# Side-chain swaps in a minibinder against a RelE/ParE family toxin

The starting design was a 94-residue minibinder that laid its fourth and fifth helices against a type II toxin-antitoxin system RelE/ParE family toxin from Nesterenkonia. All structures here were computer-generated, and the effects on binding were predicted from them rather than measured.

Target sequence: MASKLHFTDLAIADLQRRWEYLDEVAGPEIADSDHFKIVDFCQTLLSTAESRSVRQDIAAGCRLAFYDKRIVVAYRVIRGHVEVVAVYSSRQDYESRLQAPARWSND

Starting binder: SEEDEEAEEILRGMGSAEEIKRYFRRLLEEGRLEEALRVAKALKKRIERSEPGSEEEREAREALKFAKSELPAELLRVGALELIREMAEVLVGR

Backbone model:
């Protein structure tokens, strides 16, 4: 069982970019609501993280969770905690983007 | 609440977004995340109570936008899940 949820700096940047976009096109109430719904979904990974297959074809230890068919959360399980490494729209080429080594760096 | 009124009192002496952002940034640097959240809440109240189109409203909106860009990121970085939930209630829900 995972006991902690962590977000990498790049995953936080993904969330911030999405928030800024939604704030611009739809306003702050929609942007805030979307942001916190995604964070709430990520928290559910603490109890369900290992039920999803590892996508070694993308990157070592990579797992994908899909929120509401719209959002792809890429994460890994490390020493009993879930680490979210990216948040993408499901319409983006997320598999290609996740092959970037920086997404999986410990730095 | 008493803590909420304290945040409003502290901000009463700050009219410019620059002053408020500087104070907010200091709170984040010092790890005073609960106080930072109360400042964001107080800014939301100031906007609601300001005359539409006023300088006060515009400055508060700029400061709140800064707070919304900085506080969630810091809460996520440190894993402060209960504060994240509180922030969501303040900013999105009632």
């Amino acid at each position: 069982m995972a006991s902690k949820l962590h977000f990498t700096d790049l995953a936080i940047a993904d969330l911030q970019r999405r928030w800024e976009y939604l704030d611009e096109v739809a306003g702050p109430e929609i942007a805030d609501s979307d942001h916190f719904k995604i964070v709430d979904f990520c928290q559910t990974l603490l109890s369900t993280a290992e039920s999803r297959s590892v996508r070694q074809d993308i990157a070592a230890g990579c797992r994908l969770a899909f929120y509401d068919k719209r959002i792809v959360v890429a994460y890994r399980v490390i020493r009993g905690h879930v680490e979210v490494v990216a948040v993408y729209s499901s319409r983006q080429d997320y598999e290609s983007r996740l092959q970037a080594p920086a997404r999986w760096s410990n730095d | 609440s008493e803590e909420d009124e304290e945040a409003e009192e502290i901000l009463r002496g700050m009219g410019s977004a620059e002053e408020i952002k500087r104070y907010f940034r200091r709170l984040l640097e010092e790890g005073r995340l609960e106080e930072a959240l109360r400042v964001a809440k107080a800014l939301k109240k100031r906007i609601e109570r300001s005359e539409p189109g006023s300088e006060e409203e515009r400055e508060a909106r700029e400061a709140l936008k800064f707070a919304k860009s900085e506080l969630p990121a810091e809460l996520l970085r440190v894993g402060a899940l209960e504060l994240i939930r509180e922030m969501a209630e303040v900013l999105v829900g009632r």

On helix 4, binder Lys65, Lys68 and Arg77 formed salt bridges with target Asp23, Asp32 and Asp9, respectively. Lys68 also rested on target Trp19, binder Pro72 met target His35, and binder Leu76 sat among target Phe7, Ile12 and Val39. On helix 5, binder Leu81 lay against target Leu5 and Gln43, and binder Arg85 hydrogen-bonded to that glutamine. Binder Ile84, Met87, Ala88 and Val92 gathered around target Phe36.

## 1. Ala73 to Asn

Swapping binder Ala73 to Asn left a weaker predicted binder. The alanine, on helix 4, had only grazed target Ile12, and the variant could not be placed reliably on the target. The site may have had little room for a larger side chain.

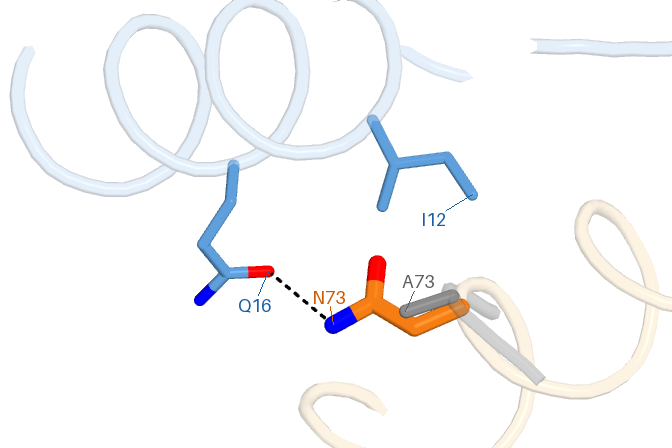
Binder Ala73 to Asn near target Ile12 and Gln16, with the old side chain gray, the new one orange and target residues blue. Here and below, any dashes link polar atoms that lie close in one sampled model; the description keeps to bonds found in a majority of the models.

## 2. Arg77 to Tyr

Binder Arg77, on helix 4, was changed to Tyr, and the predicted outcome was a steep decline. Arginine had paired with target Asp9, a salt bridge that neutral tyrosine cannot make. The lost charge was a plausible cause, although the variant's own position was uncertain.

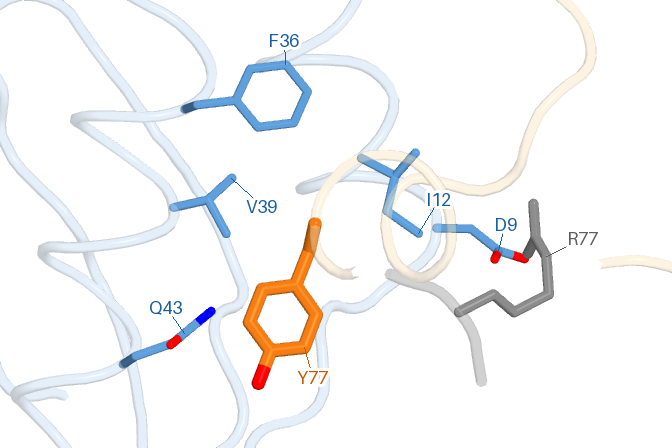
Binder Arg77 to Tyr, laid onto the earlier design's pose, with target Asp9, Ile12, Phe36, Val39 and Gln43.

## 3. Ala73 to Met

With binder Ala73 swapped to Met, the model came out behind the running best. A flexible, nonpolar chain might in principle have enlarged the marginal contact with target Ile12, but no dependable arrangement emerged. Its length may have been hard to accommodate.

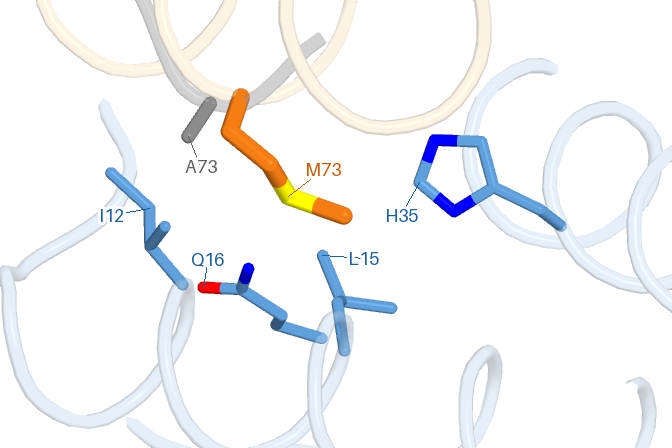
Binder Ala73 to Met, with target Ile12, Leu15, Gln16 and His35.

## 4. Ala88 to Leu

The swap of binder Ala88 to Leu weakened predicted binding. Alanine's methyl group had lain against target Phe36, whereas leucine's contacts could not be established. A bulkier residue possibly held helix 5 away from the ring.

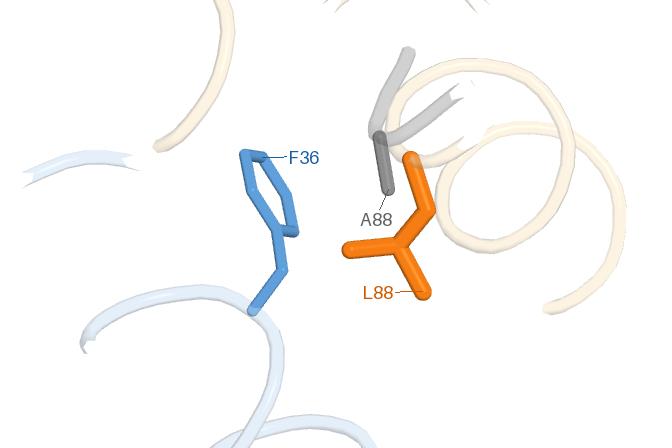
Binder Ala88 to Leu beside target Phe36.

## 5. Leu81 to Val

Binder Leu81 was changed to Val, and computed binding declined. Leucine had reached from helix 5 to target Leu5 and Gln43. The variant gave no trustworthy geometry, but valine is shorter and less suited to a helix, and it may have fallen short of that patch.

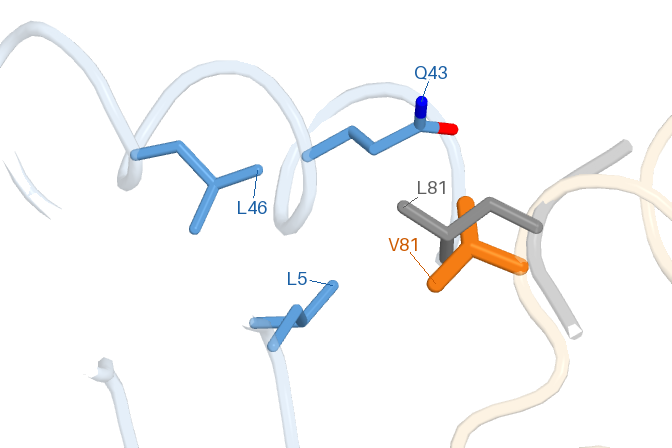
Binder Leu81 to Val, with target Leu5, Gln43 and Leu46.

## 6. Lys65 to Ile

A variant taking binder Lys65 to Ile was predicted to trail the running best. The lysine had linked helix 4 to target Asp23 through a salt bridge. Isoleucine offers a carboxylate no partner, which probably contributed, though how the variant sat remained unclear.

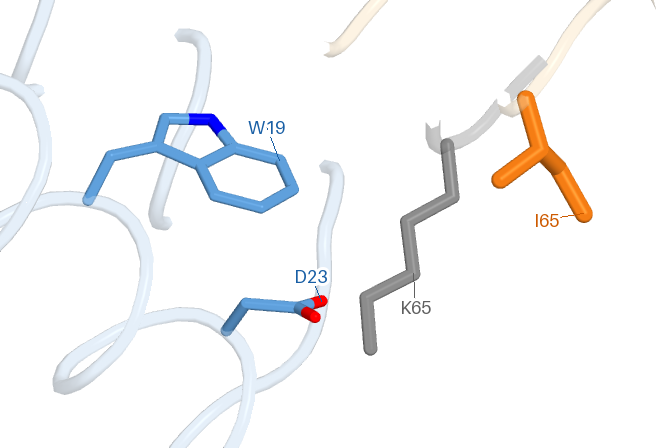
Binder Lys65 to Ile, with target Trp19 and Asp23.

## 7. Ser69 to Asp

Swapping binder Ser69 to Asp gave a design expected to bind more weakly. The serine, on helix 4, had just brushed target Gln16, and the new complex was poorly defined. One possible cause was repulsion, since that target helix also carried the acidic Glu20 and Asp23.

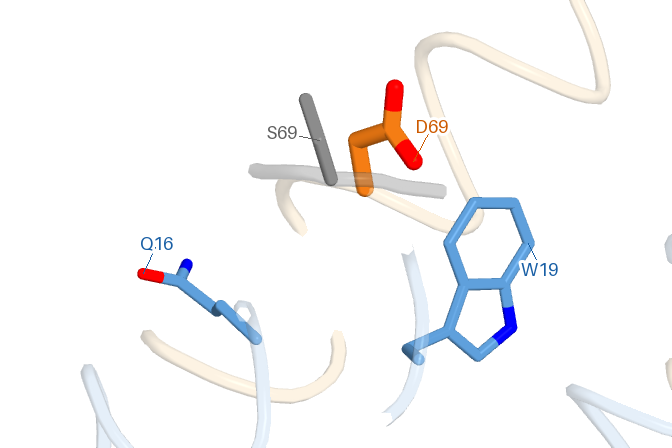
Binder Ser69 to Asp, with target Gln16 and Trp19.

## 8. Ala73 to Glu

Binder Ala73 was changed to Glu, and predicted binding fell sharply. No reliable placement showed what replaced the light contact with target Ile12. Glutamate added negative charge as well as bulk near a nonpolar residue on an acidic face, perhaps explaining why it fared worse than asparagine or methionine.

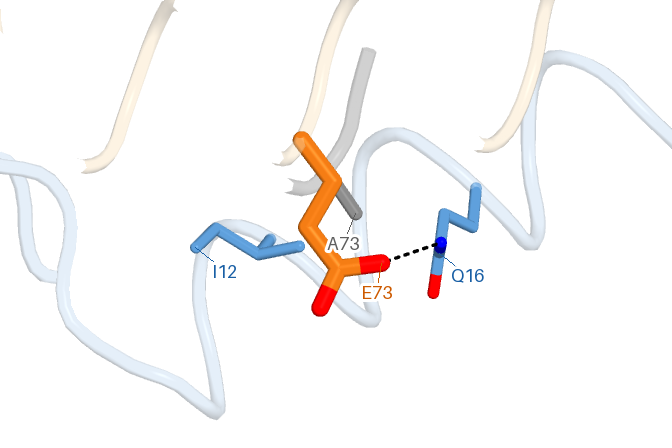
Binder Ala73 to Glu, with target Ile12 and Gln16.

## 9. Ala73 to Leu

When binder Ala73 to Leu was modelled, it finished behind the running best. Leucine was chemically a natural partner for target Ile12, yet the variant found no convincing fit. With polar, charged and nonpolar replacements all losing ground, size seemed the likeliest shared problem.

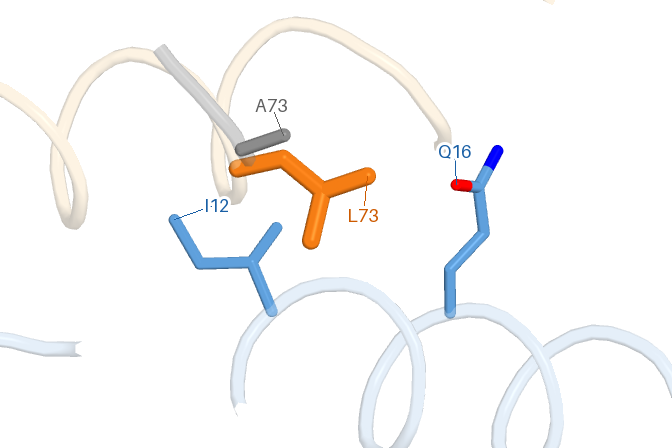
Binder Ala73 to Leu, with target Ile12 and Gln16.

## 10. Arg77 to Glu

The swap of binder Arg77 to Glu left a far weaker predicted binder. It put a like charge where target Asp9 had met an opposite one. The resulting contacts were unresolved, but together with the tyrosine variant it suggested that the starting design depended on positive charge here.

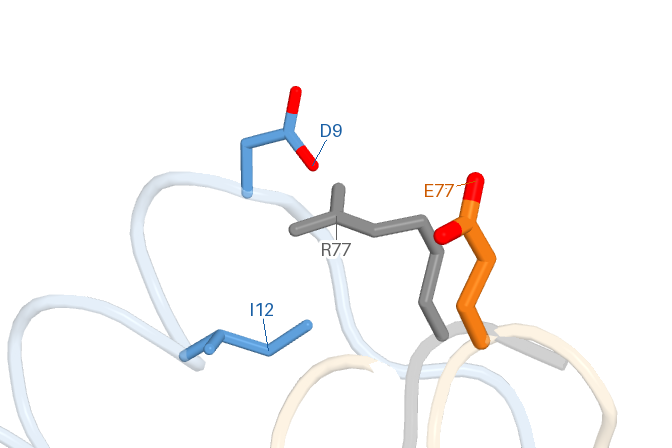
Binder Arg77 to Glu, laid onto the earlier design's pose, with target Asp9 and Ile12.

## 11. Leu81 to Phe

Binder Leu81 was changed to Phe, and the predicted outcome was a large improvement. The ring kept leucine's contacts with target Leu5 and Gln43 and extended to Phe7 and Val39. It apparently filled a largely nonpolar patch between the target's strand and helix, a reading consistent with the decline for the shorter valine.

Elsewhere, binder Ala73 settled against target Gln16 and binder Leu91 against target Phe36, while binder Arg85 lost its hydrogen bond to target Gln43. This variant became the running best.

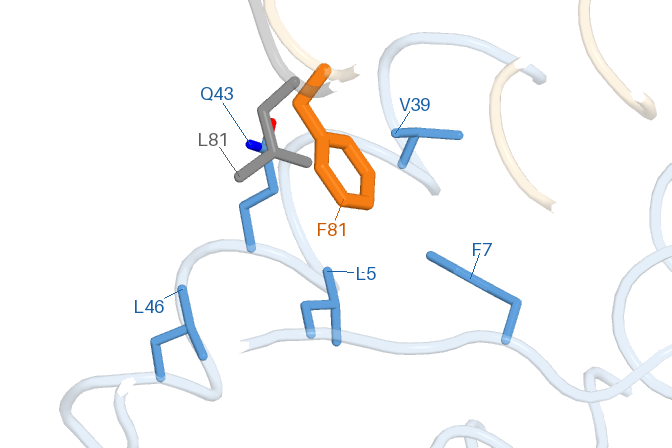
Binder Leu81 to Phe, with target Leu5, Phe7, Val39, Gln43 and Leu46.

## 12. Ser69 to Gly

Binder Ser69 to Gly was computed to fall behind the new running best. In that design, the serine hydrogen-bonded to target Glu20 and, through its backbone, to target Gln16. Glycine kept only the backbone bond. Losing the hydroxyl probably mattered, and glycine's flexibility may also have loosened the helix.

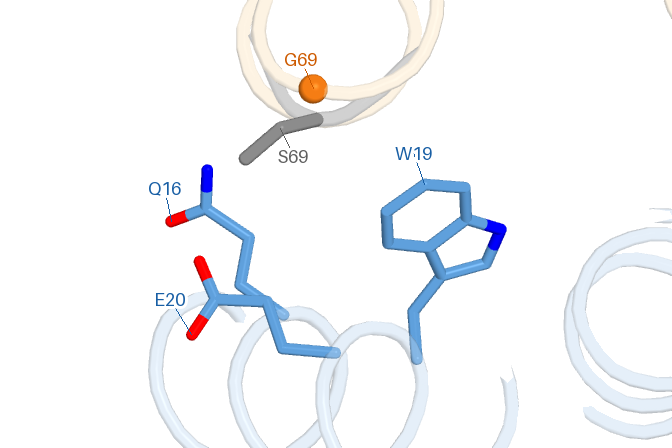
Binder Ser69 to Gly, with target Gln16, Trp19 and Glu20.

## 13. Val92 to Ala

Swapping binder Val92 to Ala left a design predicted to bind about equally well. Valine, near the end of helix 5, had touched target Asp32, Ser33 and Phe36, whereas alanine made no lasting contact. Those contacts therefore seemed to contribute little. The running best kept its valine.

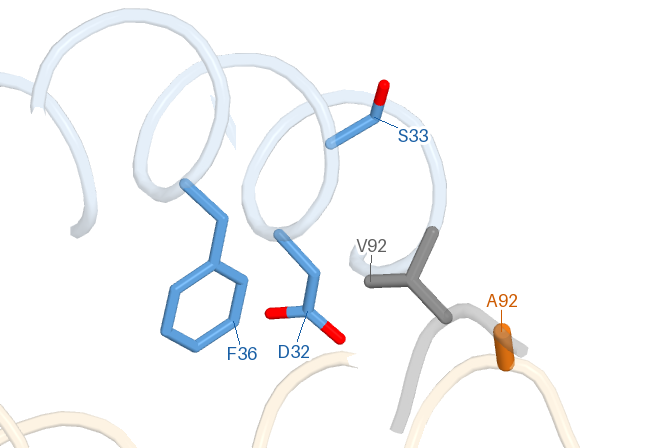
Binder Val92 to Ala, with target Asp32, Ser33 and Phe36.

## 14. Pro72 to Phe

Binder Pro72 was changed to Phe, and predicted binding improved. Proline had met only target His35, while phenylalanine lay against Trp19, His35 and Phe36. Joining this aromatic cluster was the likely benefit, though removing proline may also have altered helix 4.

The salt bridge from binder Arg77 to target Asp9 disappeared, so that pairing appeared dispensable in this setting. Phe72 was carried forward alongside Phe81.

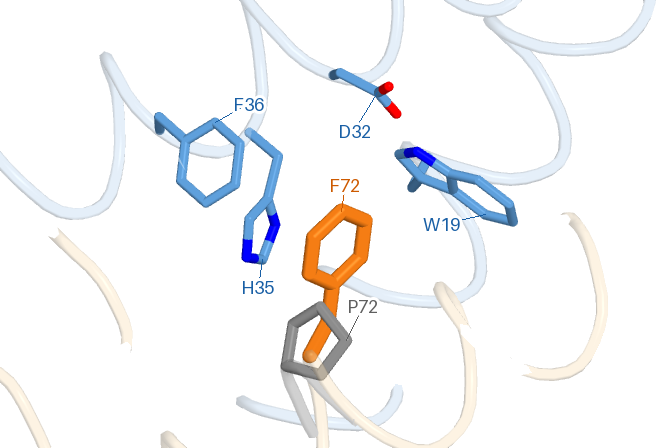
Binder Pro72 to Phe, with target Trp19, Asp32, His35 and Phe36.

## 15. Phe72 to Glu

With binder Phe72 swapped to Glu, the prediction fell far behind the running best. Glutamate hydrogen-bonded to target His35 and still touched His35 and Phe36, but no longer met Trp19. Binder Arg77 regained target Asp9, while binder Lys65 lost its bridge to target Asp23 and binder Ser69 its backbone bond to target Gln16. A carboxylate was probably costly among these rings and near target Asp32, and the absence of proline was evidently not enough.

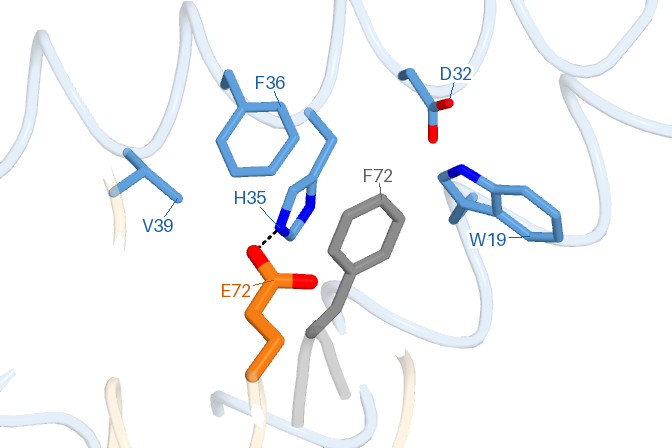
Binder Phe72 to Glu, with target Trp19, Asp32, His35, Phe36 and Val39.

## 16. Val92 to Tyr

The swap of binder Val92 to Tyr produced a weaker predicted binder. Tyrosine hydrogen-bonded to the backbone of target Asp32 and Ser33 and leaned on Asp32 and Phe36. However, binder Phe72 parted from target Trp19, and binder Ser69 lost its backbone bond to target Gln16. Fitting a large ring at the edge may have shifted the binder at the expense of more valuable contacts.

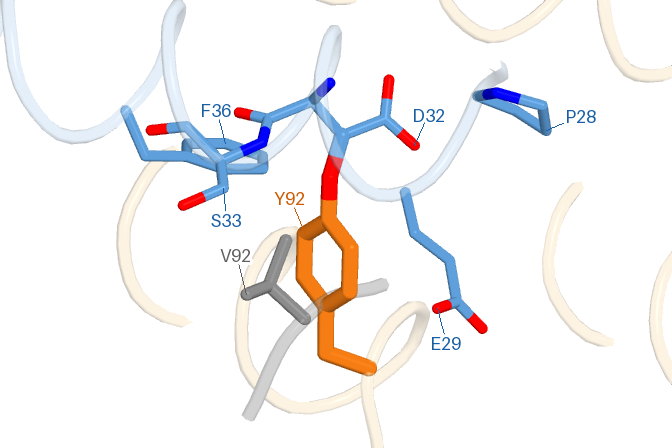
Binder Val92 to Tyr, with target Pro28, Glu29, Asp32, Ser33 and Phe36.

## 17. Leu76 to Phe

Binder Leu76 was changed to Phe, and the computed outcome was a large decline. The ring met the same target residues as leucine: Phe7, Ile12 and Val39. Around it, binder Phe72 traded target Phe36 for Leu15, binder Leu91 gained target Trp19, and binder Lys65 and Lys68 lost their packing against target Trp19 and Asp32, respectively. Leucine had probably filled the space already, so the extra volume disturbed its neighbours.

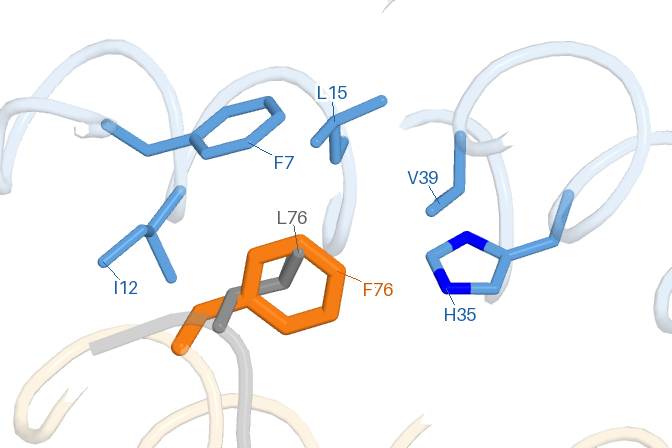
Binder Leu76 to Phe, with target Phe7, Ile12, Leu15, His35 and Val39.

## The final design and the target's preferences

The best design combined Leu81 to Phe with Pro72 to Phe. It was predicted to bind far better than the starting design, and its interface was modelled with confidence.

Final binder: SEEDEEAEEILRGMGSAEEIKRYFRRLLEEGRLEEALRVAKALKKRIERSEPGSEEEREAREALKFAKSELFAELLRVGAFELIREMAEVLVGR

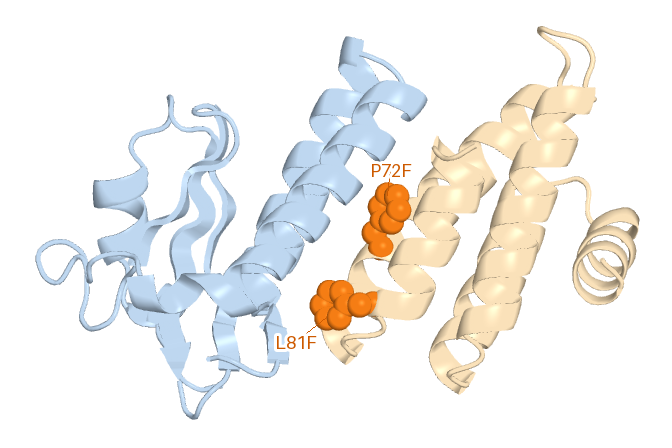
The whole final complex, with the target pale blue, the binder pale orange and the swapped side chains, binder Phe72 and Phe81, as orange spheres.

The predictions favored a nonpolar core with side chains sized to each site. Phenylalanine suited binder position 81, against target Leu5, Phe7 and Val39, and position 72, against target Trp19, His35 and Phe36. Between them, binder position 76 did much better with leucine than with phenylalanine. Alanine was preferred at binder positions 73 and 88, the latter joining Ile84, Met87 and Leu91 around target Phe36.

Around that core, the predictions favored partners for the target's acids: binder Lys65 for target Asp23, and a small hydrogen-bonding serine at binder position 69 near target Gln16 and Glu20. Binder Lys68 also paired with target Asp32, though it was never varied. Arginine was preferred at binder position 77, even though its salt bridge was absent from the final model.

They disfavored acidic residues at binder positions 69, 72, 73 and 77, smaller side chains at 69 and 81, and added bulk at 73, 76, 88 and 92. A larger side chain helped only where it reached additional nonpolar surface and left the core packing intact.